# Fitting a minibinder to a cobalamin-binding protein

How do you cover a greasy patch that is surrounded by charges? On this bacterial cobalamin-binding protein, the site is a largely helical surface where leucine, isoleucine and methionine lie beside acidic and basic side chains. A binder has to bury the hydrocarbon without stranding polar groups away from water.

The target sequence is: MGDEKLLERIEDSVCRFEKGLEMELLPAALDSAPAKEILQALNMGIEKARRLFKKGEYALPDFLLAIDTYRAGVNFFKNRVADADKAARRVVIGVVEGDVHDMGKNIVAAVLEACGFQVTDLGKNIPGDQFLETIRSARPDILALSTMMSTTLEGMKDIIEQVKRDFPETMILVGGAPFDPDLARRIGADGYAENVITIPDETKRVLTVAREKKLLKDTGP

The starting design, a 64-residue minibinder, is: MLERYLEYLAELFKEGDYEFLAAVAEAIMEESGSDFDPEEFVDNFKNLSPDEFVDAFQNAINSR

All structures here are predictions, and every verdict on binding comes from scoring those models rather than from experiment. Each trial is compared with the current lead, the best design up to that point.

## The edge of helix 1 and the face of helix 2

The first trial, E11R, ranks about level with the start. Glu11, on the binder's helix 1, only grazes the target's Lys19, and arginine does the same. Charge probably matters little at such a glancing contact, and the substitution is dropped.

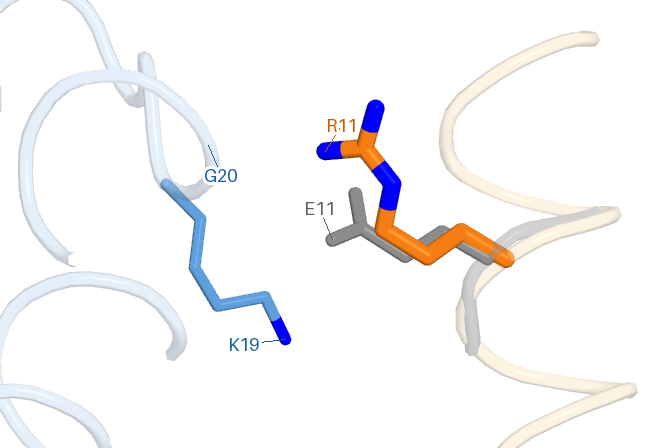
E11R near the target's Lys19 and Gly20, with the old side chain gray, the new one orange and target residues blue. In every panel, a dashed line is a polar contact in that particular model; only those that persist from model to model count as bonds in the text.

L12K, F20I and E26A together give a poorer predicted binder. In the lead, Leu12 sits at the fringe of helix 1, while on helix 2 Phe20 lies against the target's Leu64, Asp68 and Ala110, and Glu26 against its Met103. Smaller side chains may cover that surface less well, but the variant cannot be placed reliably, so the cause stays open.

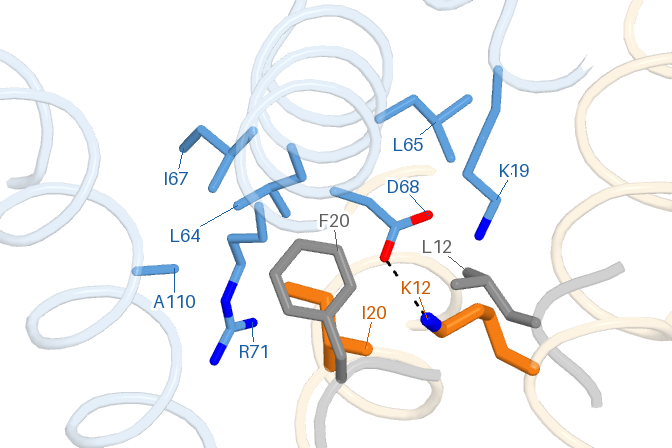
F20I and L12K, with target residues including Lys19, Leu64, Asp68 and Ala110.

E15G makes no real difference to the ranking. Glu15 on helix 1 forms a salt bridge with the target's Lys19 but also sits near its Asp68, so glycine may remove an attraction and a repulsion together. The variant's position is uncertain, and the starting design remains the lead.

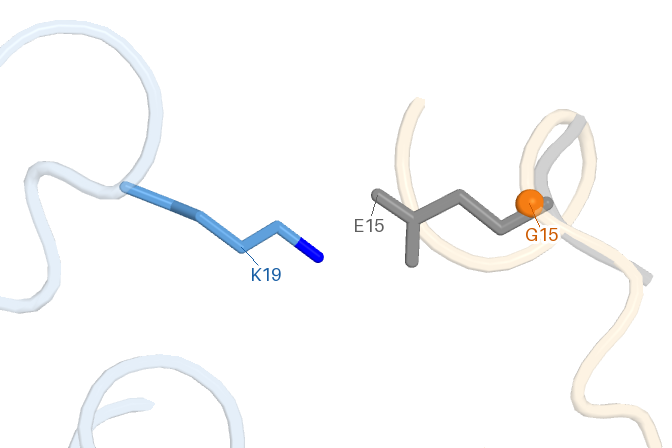
E15G beside the target's Lys19.

With M1R, F20Y and A23M, the design ranks far better. Tyr20 keeps a ring against the target's Leu64 and Asp68, reaches Arg71, and adds a hydrogen bond to the Leu64 backbone. Also on helix 2, Met23 settles against the target's Leu64, Asn106 and Ile107, where alanine scarcely reached the surface. Position 1, at the binder's tip, has no consistent contact before or after.

Elsewhere, the binder's Tyr8 gains a hydrogen bond to the target's Asp68, while its Arg4 loses a salt bridge to Asp62. Fuller packing and new hydrogen bonds plausibly explain the gain, though no substitution can claim it alone. All three are carried forward.

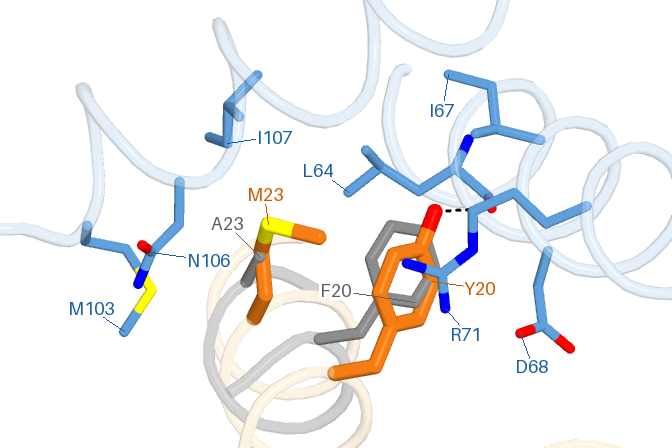
F20Y and A23M among target residues including Leu64, Asp68, Arg71, Asn106 and Ile107.

## Around the target's Met103 and Asp68

The combination L12M, A22F and E39D ranks far worse. In the lead, Leu12 brushes the target's Lys19 and Asp68, Ala22 on helix 2 brushes its Met103, and Glu39 on helix 3 rests on that methionine near Asp102. A phenylalanine could crowd this area, but with no dependable model of the complex that is only a guess.

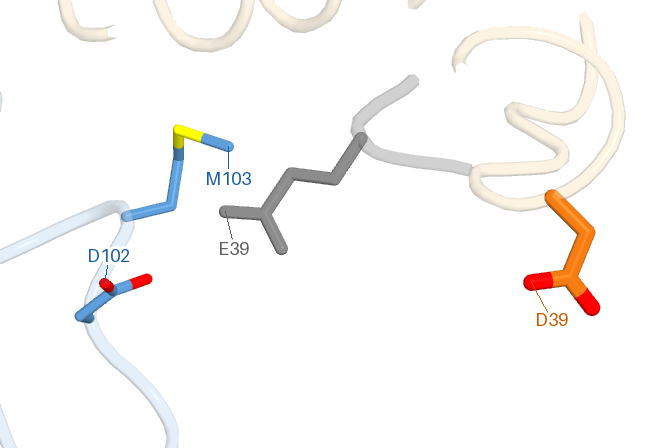
E39D near the target's Asp102 and Met103, with the variant laid onto the earlier design's pose.

Y8N with Y20Q yields a poorer predicted binder. Tyr8, on helix 1, spans the target's Phe17, Lys19, Leu65 and Asp68 and hydrogen-bonds to Asp68 and Thr69, whereas asparagine reaches only Leu65. The binder's Gln20 hydrogen-bonds to the target's Arg71 but lets go of Leu64. Small amides seem unable to replace the rings' broad coverage.

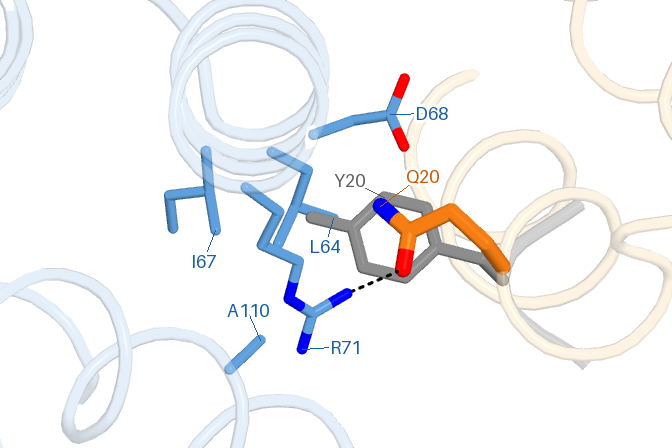
Y20Q with the target's Leu64, Asp68 and Arg71.

E19K on its own ranks far worse. The binder's Glu19, on helix 2, has no persistent partner in this lead, and the lysine variant finds no trustworthy placement. The contacts do not explain the drop.

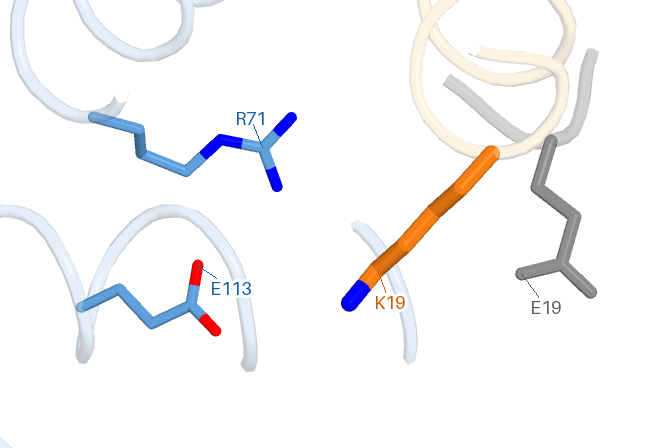
E19K with the target's Arg71 and Glu113, the variant laid onto the earlier design's pose.

## Rings along the central patch

Y5F leaves predicted binding about the same. Tyr5 on helix 1 covers the target's Pro61, Asp62 and Leu65 and hydrogen-bonds to Asp62. Phenylalanine gives up that bond, keeps the packing and also touches the target's Phe17. The ring appears to matter more than the hydroxyl, and the lead keeps its tyrosine.

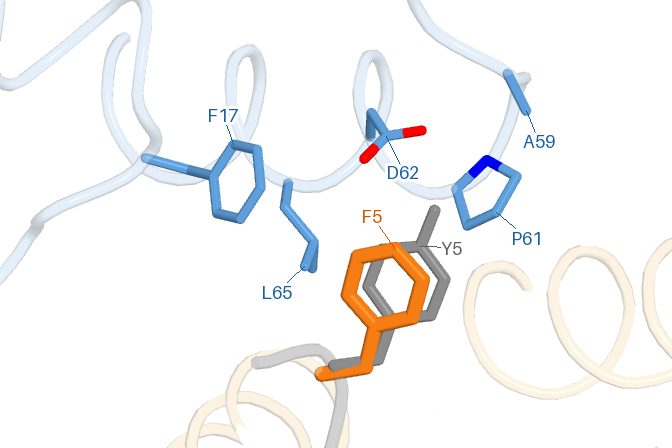
Y5F against target residues including Phe17, Pro61, Asp62 and Leu65.

Y20H produces a far poorer predicted binder, one that cannot be positioned with confidence. Histidine is shorter and more polar than tyrosine, so it may be unable to cover the target's Leu64 while reaching its backbone. Because this substitution comes alone, it shows how sensitive the prediction is to binder position 20.

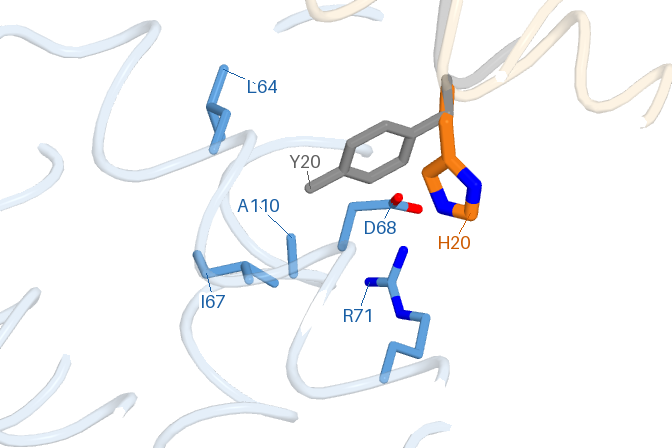
Y20H near the target's Leu64, Asp68 and Arg71.

E26H ranks better and joins the lead. Both the old and the new side chain on helix 2 lean on the target's Met103, so no new partner explains the gain. A mostly neutral ring may simply be a better neighbor for methionine than a carboxylate is.

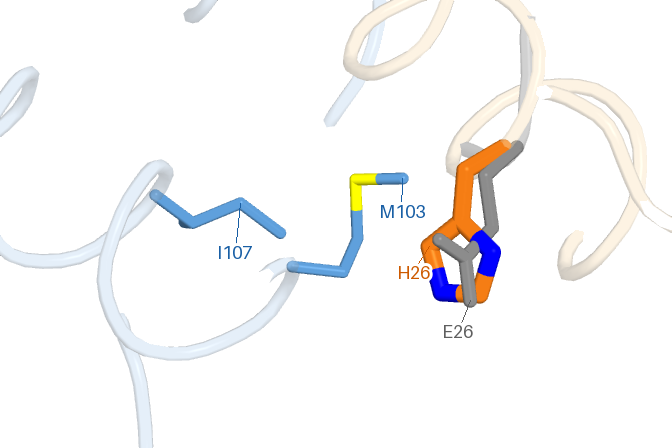
E26H beside the target's Met103 and Ile107.

## The target's Asn106 and its neighbors

Pairing E15Y with M23F makes the design rank far worse. The binder's Tyr15 loses the salt bridge to the target's Lys19 and finds no regular partner. Phe23 meets the same target residues as methionine did: Leu64, Met103, Asn106 and Ile107. Meanwhile the binder's Tyr5 slips off the target's Leu65. Since glycine was tolerated at position 15, the stiff ring at 23 is a reasonable suspect, though an unproven one.

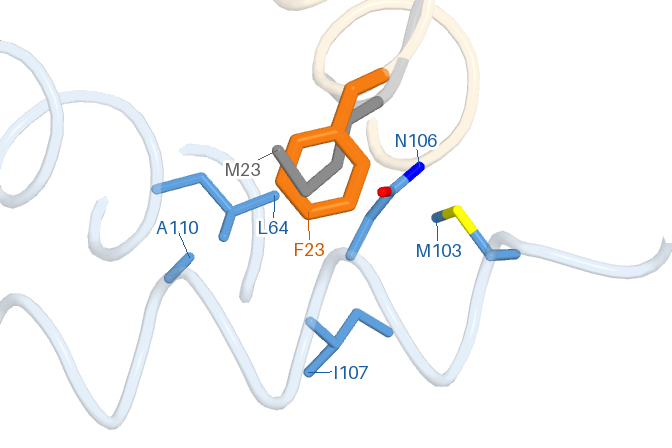
M23F among target residues including Leu64, Met103, Asn106 and Ile107.

E19K and F45T together make a better predicted binder, and both are kept. In this lead, the binder's Glu19 lies near the target's like-charged Asp102. Lysine instead rests against the target's Asn106 and forms a salt bridge with Asp121, despite approaching Lys105. Position 45 on helix 3 makes no lasting target contact with either side chain.

The salt bridge is a tempting explanation, yet E19K alone fared far worse earlier. Its value may depend on the binder's His26 or Thr45, and these trials cannot say which.

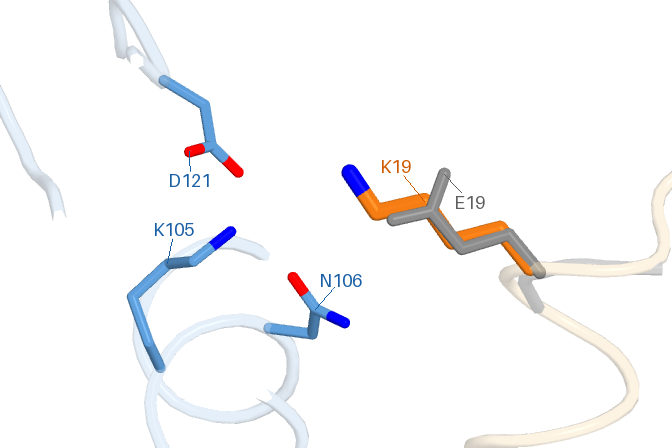
E19K with the target's Lys105, Asn106 and Asp121.

## Helix 1, the core and the outlying positions

The set E11R, F36I and Q58L ranks about the same and is not adopted. Arg11 now lies against the target's Lys19, and the binder's Met23 extends to the target's Ala110, to no evident benefit. Position 36 in a loop and position 58 on helix 4 stay out of steady contact.

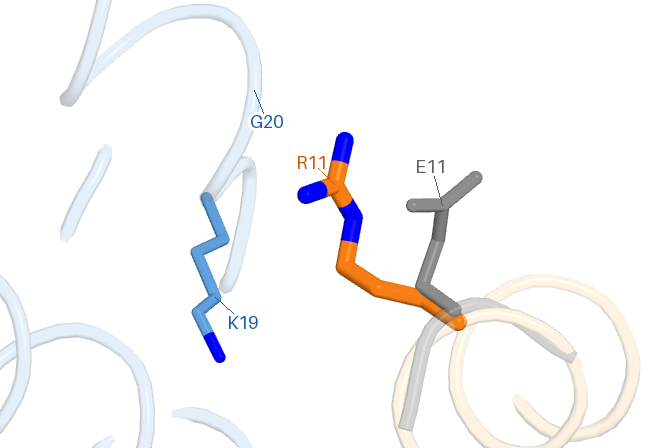
E11R near the target's Lys19 and Gly20.

Predicted binding is far poorer with Y8W, L12K and M23F. Trp8 keeps a hydrogen bond to the target's Asp68 but loses Phe17, Lys19 and Thr69. Lys12 pairs with that same aspartate, at the price of approaching the target's Lys19. Phe23 keeps methionine's partners and adds the target's Ala110, while the binder's Lys19 loses its bridge to Asp121. The bulkier rings may disturb the fit, but the blame cannot be divided.

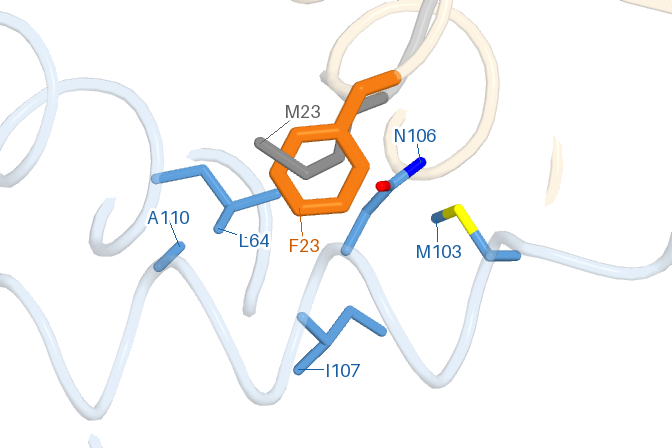
M23F with target residues including Leu64, Met103, Ile107 and Ala110.

R4T plus E11R leaves the ranking essentially unchanged, so neither is kept. On helix 1, Thr4 still touches the target's Phe17 but lacks arginine's hydrogen bond to its backbone, and Arg11 again meets the target's Lys19. Both positions look forgiving.

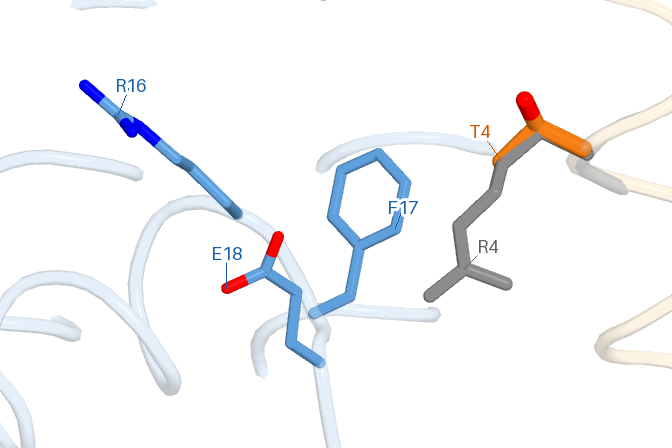
R4T beside the target's Arg16, Phe17 and Glu18.

Y8F and Y20K rank far worse as a pair. Phe8 retains contact with the target's Leu65 and Asp68, but without a hydroxyl it loses tyrosine's hydrogen bonds. Lys20 forms a salt bridge with the target's Asp68, yet abandons Leu64 and sits near the positive Arg71. An ion pair seems poor compensation for what the tyrosines provided.

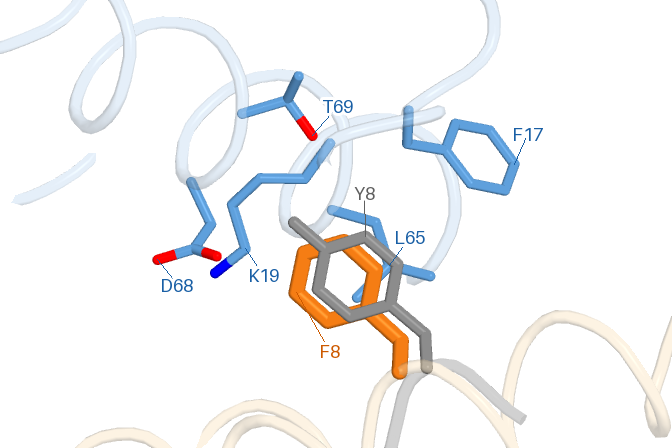
Y8F with the target's Phe17, Lys19, Leu65, Asp68 and Thr69.

R4Y, Y20L and A27W combine into a far poorer predicted binder. Tyr4 touches the target's Phe17 without the backbone hydrogen bond. Leu20 stays on the target's Leu64 and Asp68 but loses its own backbone bond and the contact with Arg71. On helix 2, Trp27 adds the target's Ala59 to alanine's partners, Leu60 and Pro61. Its bulk might push the helices out of place, as the binder's Tyr5 and Tyr8 both shed contacts, but that effect is not isolated.

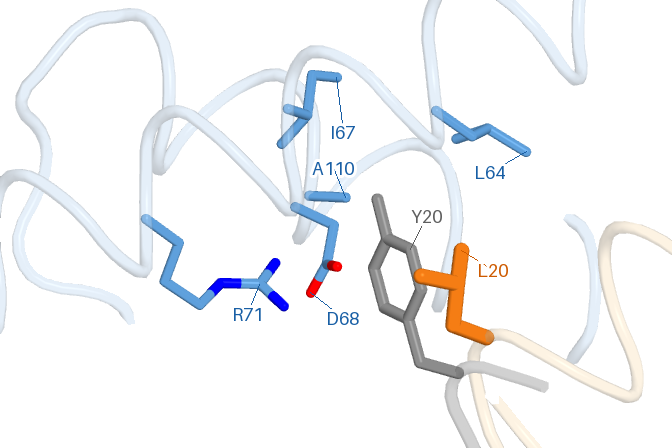
Y20L near the target's Leu64, Asp68 and Arg71.

## The whole interface

The best design overall carries M1R, E19K, F20Y, A23M, E26H and F45T. It ranks far better than the start, and its interface is predicted with confidence.

Its sequence is: RLERYLEYLAELFKEGDYKYLAMVAHAIMEESGSDFDPEEFVDNTKNLSPDEFVDAFQNAINSR

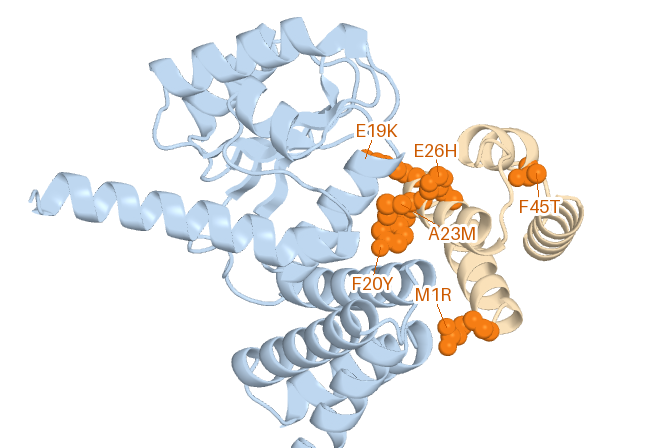
The final complex, with the target pale blue, the binder pale orange and side chains that differ from the start as orange spheres.

The predictions favor tyrosines at binder positions 8 and 20, where each combines broad packing with hydrogen bonding around the target's Leu64, Leu65 and Asp68. Position 5 does well with either tyrosine or phenylalanine over the target's Pro61 and Leu65. Along helix 2, the favored choices are flexible methionine at 23, facing the target's Leu64 and Ile107, and histidine at 26, beside its Met103. Compact nonpolar residues at 24, 27 and 28 complete the cover, though they are little tested.

Binder positions 4, 11 and 15 appear to allow some change. Lysine at 19 can reach the target's Asp121, but is favored only in the company of His26 and Thr45. The models argue most clearly against histidine at 20. With less certainty, because the substitutions came in groups, they also disfavor replacing Tyr8, putting non-aromatic side chains at 20, and placing large rings at 22, 23 or 27.